Side-chain replacements in a minibinder against an Oceanobacillus DUF2507 domain-containing protein

The target is a DUF2507 domain-containing protein from Oceanobacillus, or possibly one domain of it: MPKYDGNQKLDVNELEKLHSDGAGYDILRYIGLPELFGEEKETLLYFLGRNLARKFEFSSLEDLSLFFEKMGLGSLDLVKDKKKVKTFYLLSDAIVTKLNSKIETDFRLEAGIIAEVLQQLEGVDCECLESVHHRLKQIEFTVYIQD

The starting binder is: SEEQEKLRFRLKLAIIMVVQAYGPDLEFVKTIVDDMVEHNPGIEKETVDEAIQEAQDYLQSQGYDFSFTYERN

Structure prediction before any mutation:
């Protein structure tokens, strides 16, 4: 089997060969990485998300939604589709559990992933901001598309 | 010190990651470095210089045309 070459993109559909069970992802993602990154965690997580997405080739918004499901990040739905702005909602039982827990959560990694994928699809600069809707237990991501 | 080592690691990562995500735009890299230095007023000049050198070495090894000199002020 060929090893992953850091310069070649991965196929989203090949993620089915990779999986883990347990709390390991959540502990690393919400405690380990933020503690490692310290005061710069929001910036570094966003850049990490963008760079992670650059490891994959995305041809459609359906590929983005599939990526979220395969990575265990939740169900990502496009809810507003305008020329310069797209809005997504992210919802899952895991997000409801995390928002109800005492673990401090963030969604900067996810925002970075979405921004980069949209940039690949649109061919112009994209940036993404997130907003947590605590009563609805969902995360809103707004992508700003330049040009 | 342990604190300076953490700051060097974080600054090195920020430089590497922003170049990977946005390309070697030196003005943008300067903005990122300025922000991190401002956020961490105790960071030593040597720590900044080392982080930059390490990030530059890594990025050049990965094929980026990246050479960056940083001056605060």
């Amino acid at each position: 089997m060929p090893k992953y070459d850091g310069n070649q993109k991965l196929d989203v559909n090949e993620l089915e060969k990779l999986h883990s069970d347990g709390a390991g992802y959540d502990i690393l993602r919400y405690i380990g990485l933020p503690e490692l990154f310290g005061e710069e965690k929001e910036t570094l997580l966003y850049f990490l998300g963008r760079n992670l997405a650059r490891k994959f080739e995305f041809s459609s918004l359906e590929d983005l939604s599939l990526f979220f499901e395969k990575m265990g990040l939740g169900s990502l739905d496009l809810v507003k589709d305008k020329k310069k702005v797209k809005t997504f909602y992210l919802l899952s039982d895991a997000i409801v559990t995390k928002l109800n827990s005492k673990i401090e959560t963030d969604f900067r990694l996810e925002a970075g992933i979405i921004a980069e994928v949209l940039q690949q699809l649109e061919g112009v600069d994209c940036e993404c901001l997130e907003s947590v809707h605590h009563r609805l237990k969902q995360i809103e991501f707004t992508v700003y598309i330049q040009d | 010190s342990e604190e300076q080592e953490k700051l060097r690691f974080r600054l090195k990562l920020a430089i590497i990651m922003v170049v990977q995500a946005y390309g070697p735009d030196l003005e943008f890299v300067k903005t990122i470095v300025d922000d991190m230095v401002e956020h961490n007023p105790g960071i030593e000049k040597e720590t900044v210089d080392e982080a930059i050198q390490e990030a530059q070495d890594y990025l050049q090894s990965q094929g980026y045309d990246f050479s960056f000199t940083y001056e605060r002020n």

All structures and binding outcomes here are computational predictions, and none has been measured.

1. What does M36->F do in the binder's second helix? It ranks worse, and the starting design remains the baseline. M36 rests against target E40, whereas the phenylalanine cannot be placed with confidence. A rigid ring may fit poorly where a flexible chain lies, though that is uncertain.

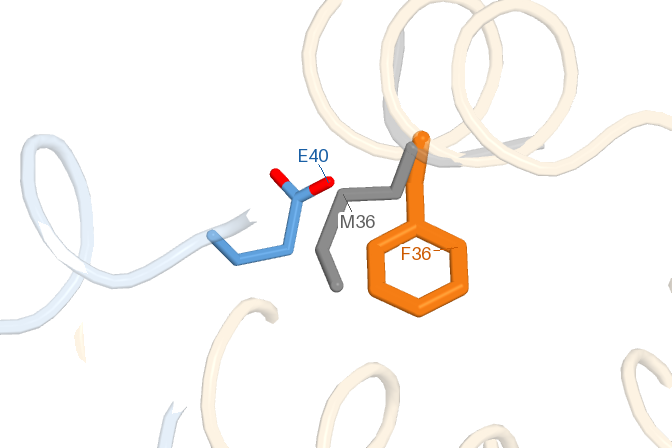
M36->F beside target E40, with the old side chain gray, the new one orange and target residues blue. The close-ups each come from a single predicted structure, whose polar contacts are dashed; the text follows the consensus of the predictions, so the two can differ.

2. How do M17->L and Q20->N fare together in the first helix? The variant is superior by the score and becomes the baseline. L17 keeps methionine's contacts with target F47 and L48 but trades L44 for N51, while binder L13 now reaches target F37 and L44. N20 preserves the hydrogen bonds to target N51 and R54, although binder A21 loses its backbone bond to N51. This variant alone cannot apportion the credit.

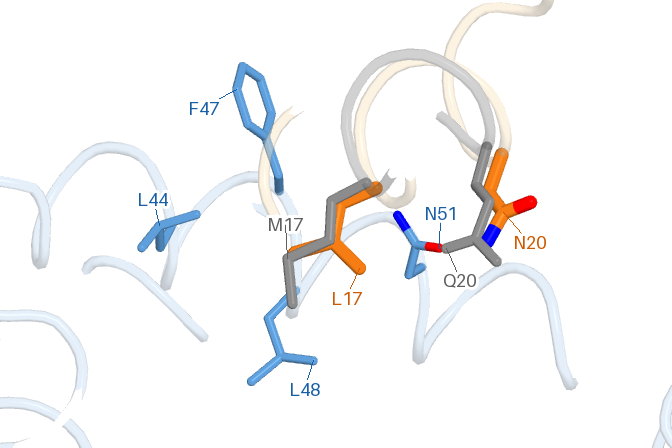
M17->L and Q20->N with target L44, F47, L48 and N51.

3. Does V18->M, also in the first helix, make a difference? It ranks about the same, so V18 stays. Either side chain lies against target F47, and the longer one finds no additional partner.

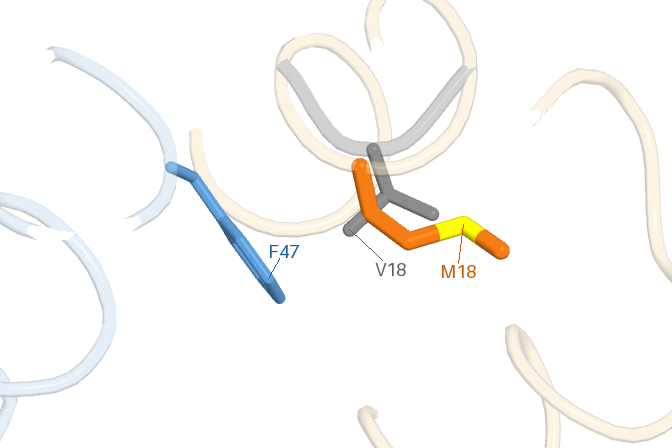
V18->M with target F47.

4. What happens with an aromatic ring, L17->F? The replacement is expected to hurt and is dropped. F17 retains leucine's contacts and adds target L44, but binder L13 loses L44. The ring may be taking over its neighbor's contact without improving the overall fit.

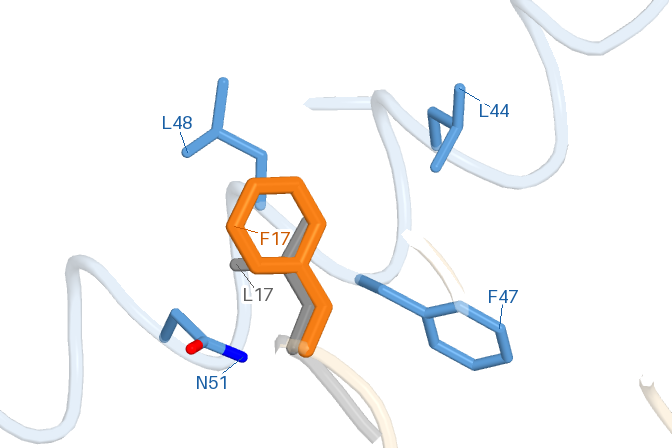
L17->F with target L44, F47, L48 and N51.

5. What about H39->R in the second helix? The ranking is essentially unchanged, and the baseline stands. H39 only grazes target E39 and E40, while arginine forms a salt bridge with E40. The charges are complementary, so the contacts leave the lack of gain unexplained.

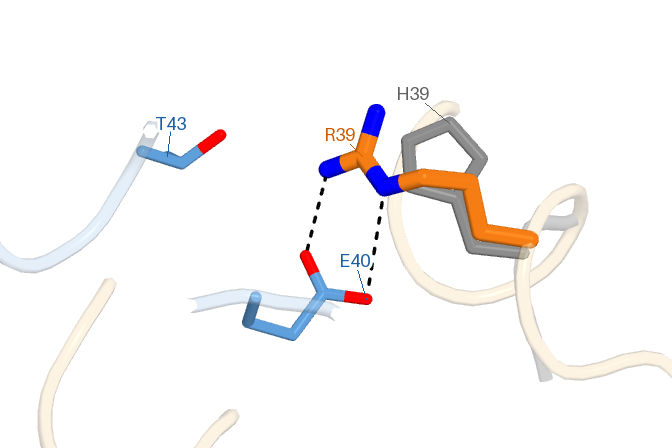
H39->R with target E40 and T43.

6. Suppose methionine returns, L17->M, with N20 still in place? This is inferior by the score, so L17 stays. Methionine reaches target L44, but binder L13 loses both target F37 and L44. The comparison isolates leucine's advantage, which may lie in leaving room for its neighbor, as the phenylalanine variant also suggests.

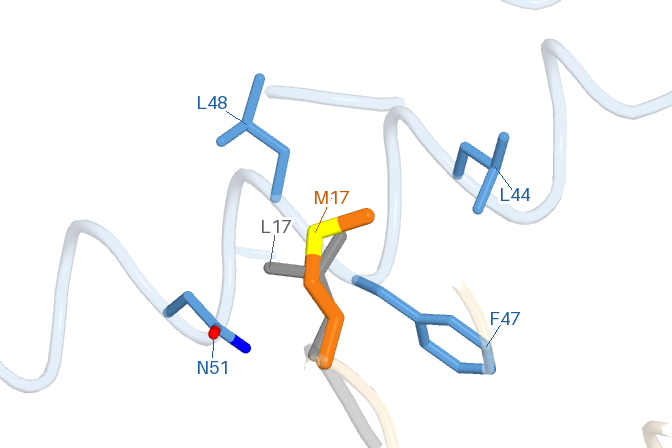
L17->M with target L44, F47, L48 and N51.

7. How does L13->V in the first helix combine with N40->Q in the loop after the second? The pair ranks worse, and neither is kept. The shorter valine gives up target F37 and L44. Glutamine loses the hydrogen bond to target E40 and merely brushes E39. Either loss could outweigh the contact that binder N20 gains with target N51.

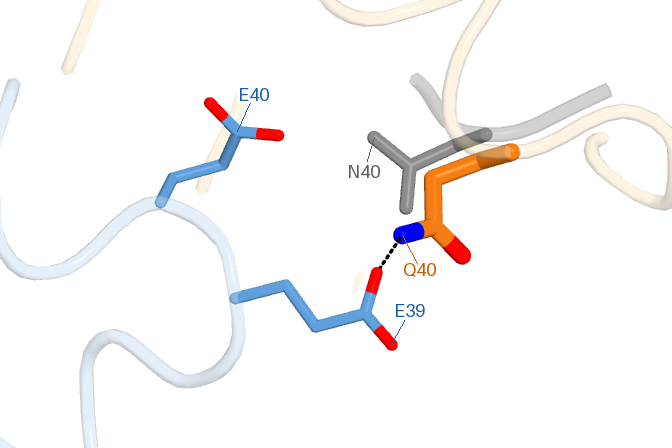
N40->Q with target E39 and E40.

8. What follows from enlarging a first-helix alanine, A14->L? It is expected to hurt, and the baseline is unchanged. Alanine hardly reaches target L44, whereas leucine settles against T43 and L44. However, binder Y22 loses its hydrogen bond to target R50 and its packing against E127, and binder I32 leaves target F47. The extra bulk seems to disturb the fit elsewhere.

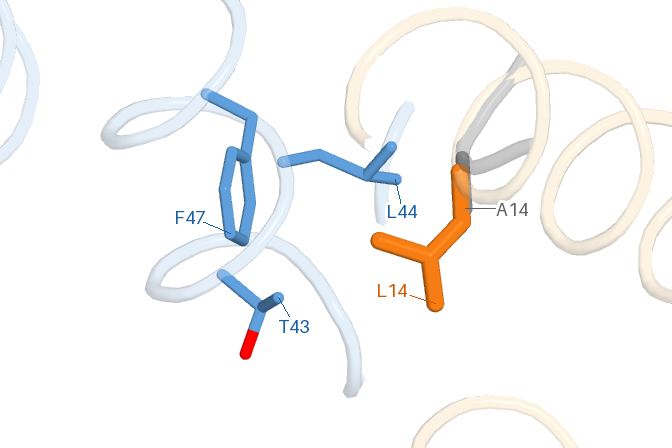
A14->L with target T43, L44 and F47.

9. What if V18->G accompanies H39->R? The variant ranks better, and both replacements enter the baseline. R39 again pairs with target E40, which binder R10 now contacts too. Glycine nearly lets go of target F47, and binder F28 from the second helix meets that ring, perhaps using the vacated space. Since H39->R alone is neutral, the gain presumably needs glycine, by itself or in combination.

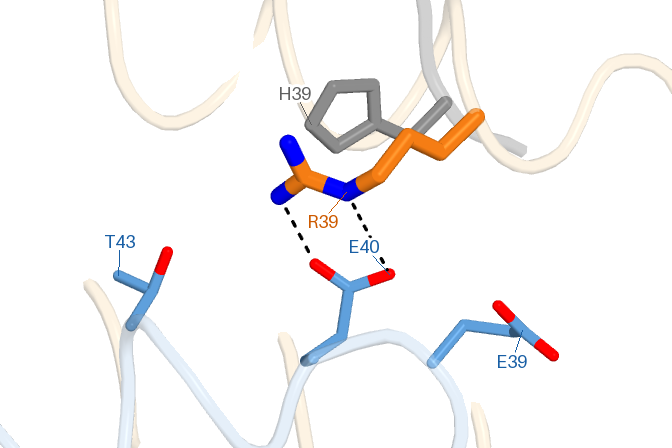
H39->R with target E39, E40 and T43.

10. Where does R10->V, early in the first helix, rank? It ranks far worse, so R10 stays. Arginine hydrogen-bonds to the backbone of target L36 and F37 and lies along F37, E40 and L44. Valine keeps only the contacts with F37 and E40. The lost bonds probably matter most, and new contacts from binder K6 to the target E35 backbone and from binder A14 to target L44 do not compensate.

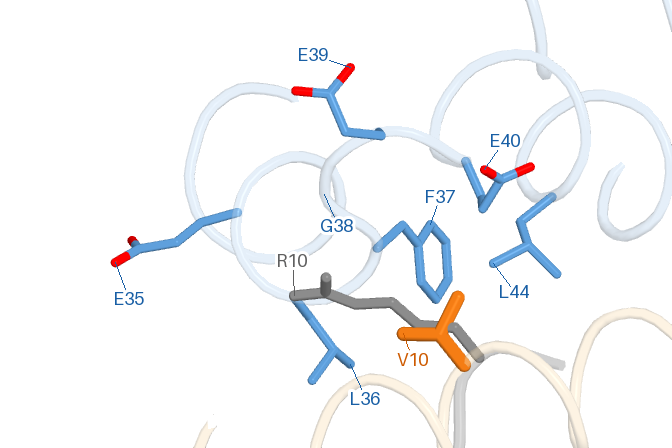
R10->V with target E35 through E40 and L44.

11. How does the loop respond to N40->H? This variant is superior by the score and is carried forward. Histidine keeps asparagine's hydrogen bond to target E40 and also lays its ring against target E39 and E40. Adding surface while preserving the bond may be what separates it from glutamine.

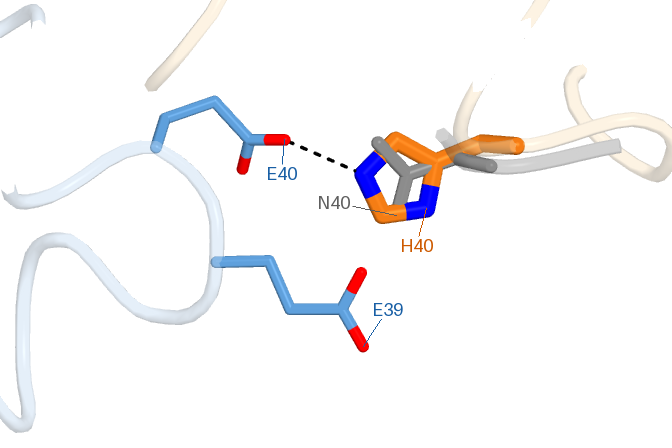
N40->H with target E39 and E40.

12. What does A14->L do on a baseline carrying G18, R39 and H40? Here it is expected to help, and it is kept. Alanine only skims target L44 and F47, while leucine engages E40, T43, L44 and F47. Binder L13 loses target F37 and L44, and binder I32 loses its packing against F47, but this time binder Y22 keeps its contacts. G18, one helical turn away, plausibly makes room, although no variant isolates that explanation.

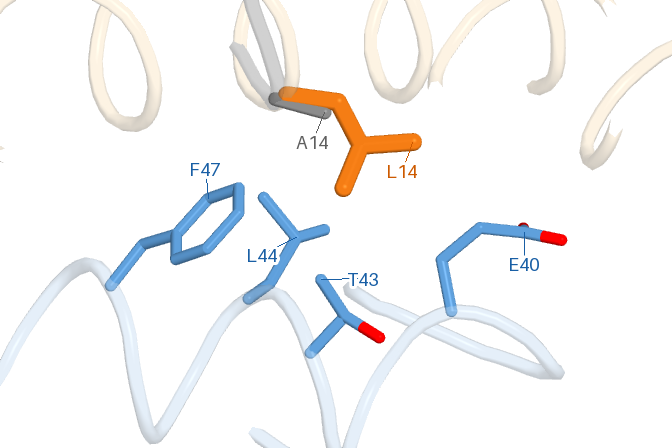
A14->L with target E40, T43, L44 and F47.

13. Does restoring the longer amide, N20->Q, matter? It is level with the baseline, which keeps N20. Asparagine's hydrogen bonds to target N51 and R54 give way to glancing contact, and binder R10 loses its salt bridge to target E40, among other losses. New backbone bonds, binder A21 to target N51 and binder R10 to target E35, may offset this.

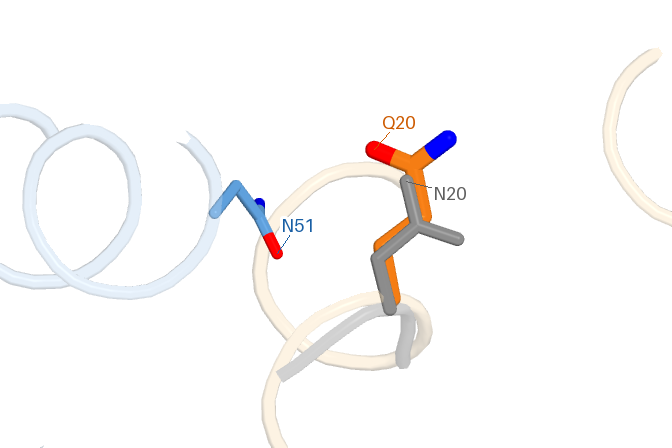
N20->Q with target N51.

14. What comes of R10->K together with I32->N in the second helix? The pair is inferior by the score and is set aside. Lysine retains the salt bridge to target E40 and the bond to the F37 backbone, but misses L36, plausibly because it lacks arginine's forked set of donors. Binder L14 also loses target E40, while binder Y64 picks up target Y4. Position 32 scarcely meets target F47 either way, but a polar residue could unsettle the binder's own packing, so both replacements remain suspect.

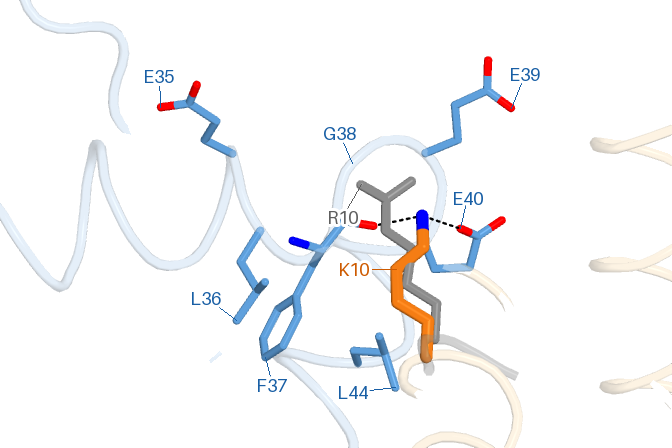
R10->K with target E35 through E40 and L44.

15. How does an acid in the first helix, A21->E, fare? It ranks far worse, and alanine stays. A21 simply sits against target R50. Glutamate adds salt bridges to R50 and R54 and a bond to the N51 backbone, but approaches the like-charged target E116. Meanwhile, binder L17 and N20 lose their hydrogen bonds to target N51, and binder Y22 loses its bond to R50. Repulsion and a disrupted network probably cost more than the bridges return.

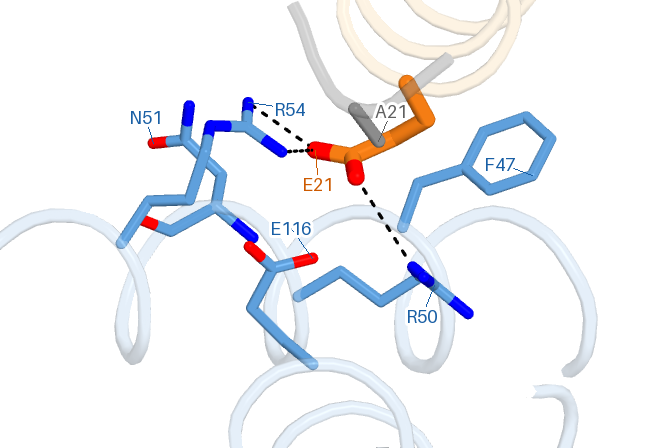
A21->E with target F47, R50, N51, R54 and E116.

16. What of M36->A with R39->E, both in the second helix? Together they are expected to hurt greatly, and neither is adopted. Alanine no longer reaches target E40, and glutamate swaps the salt bridge with E40 for faint contact with target E39. Binder R10 loses its own bridge to E40 as well. Lost packing and an acid facing an acidic loop are both plausible causes.

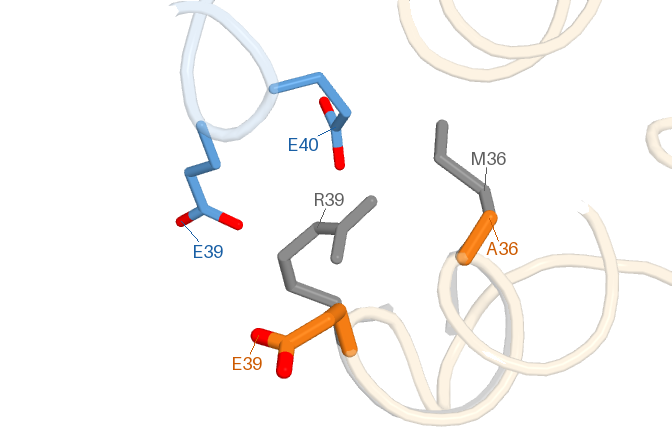
R39->E and M36->A with target E39 and E40.

17. And what does a large polar ring do, R10->Y? It is far inferior by the score, so arginine remains. Tyrosine contacts target F37 and E40 but makes neither the backbone bonds nor the salt bridge, and binder R39 and H40 lose packing against E40. Bulk apparently cannot stand in for arginine's polar interactions.

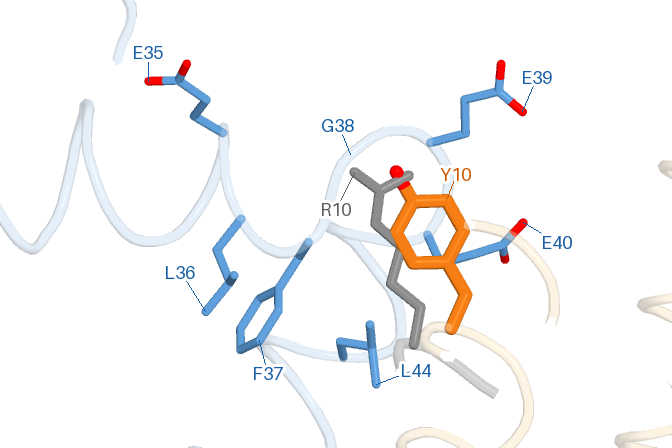
R10->Y with target E35 through E40 and L44.

The best design is variant 12, which carries A14->L, M17->L, V18->G, Q20->N, H39->R and N40->H. It ranks far better than the start, and its interface is predicted with confidence.

Its sequence is: SEEQEKLRFRLKLLIILGVNAYGPDLEFVKTIVDDMVERHPGIEKETVDEAIQEAQDYLQSQGYDFSFTYERN

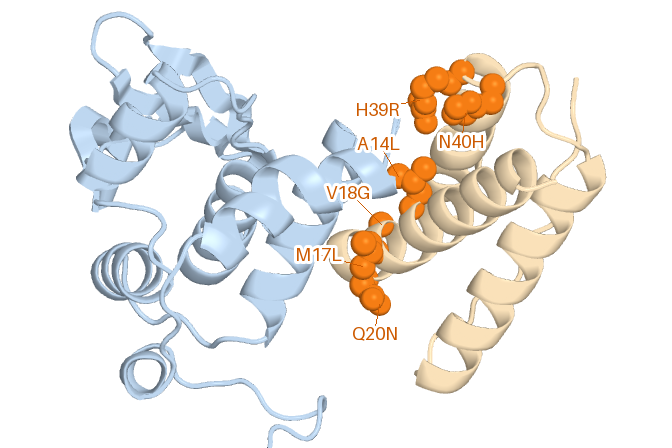
The final complex, with the target pale blue, the binder pale orange and side chains that differ from the start as orange spheres.

So what does this target want from a binder? Over the largely hydrophobic surface of target L44, F47 and L48, the predictions favor leucines at binder positions 14 and 17, with binder F28 against F47. Leucine at 14 is favored only on the background containing G18, R39 and H40. Around target L36 through E40, they favor R10 above all, bonding to the backbone and pairing with E40, supported by binder F9, M36, R39 and H40. Near target R50, N51, R54 and E127, they favor an amide at binder position 20 and a small residue at 21, with the hydrogen bonds of Y22 intact.

The predictions disfavor valine or tyrosine at 10, methionine or phenylalanine at 17, glutamate at 21 and phenylalanine at 36. Lysine at 10 and glutamate at 39 also call for caution, though each appears only alongside another replacement.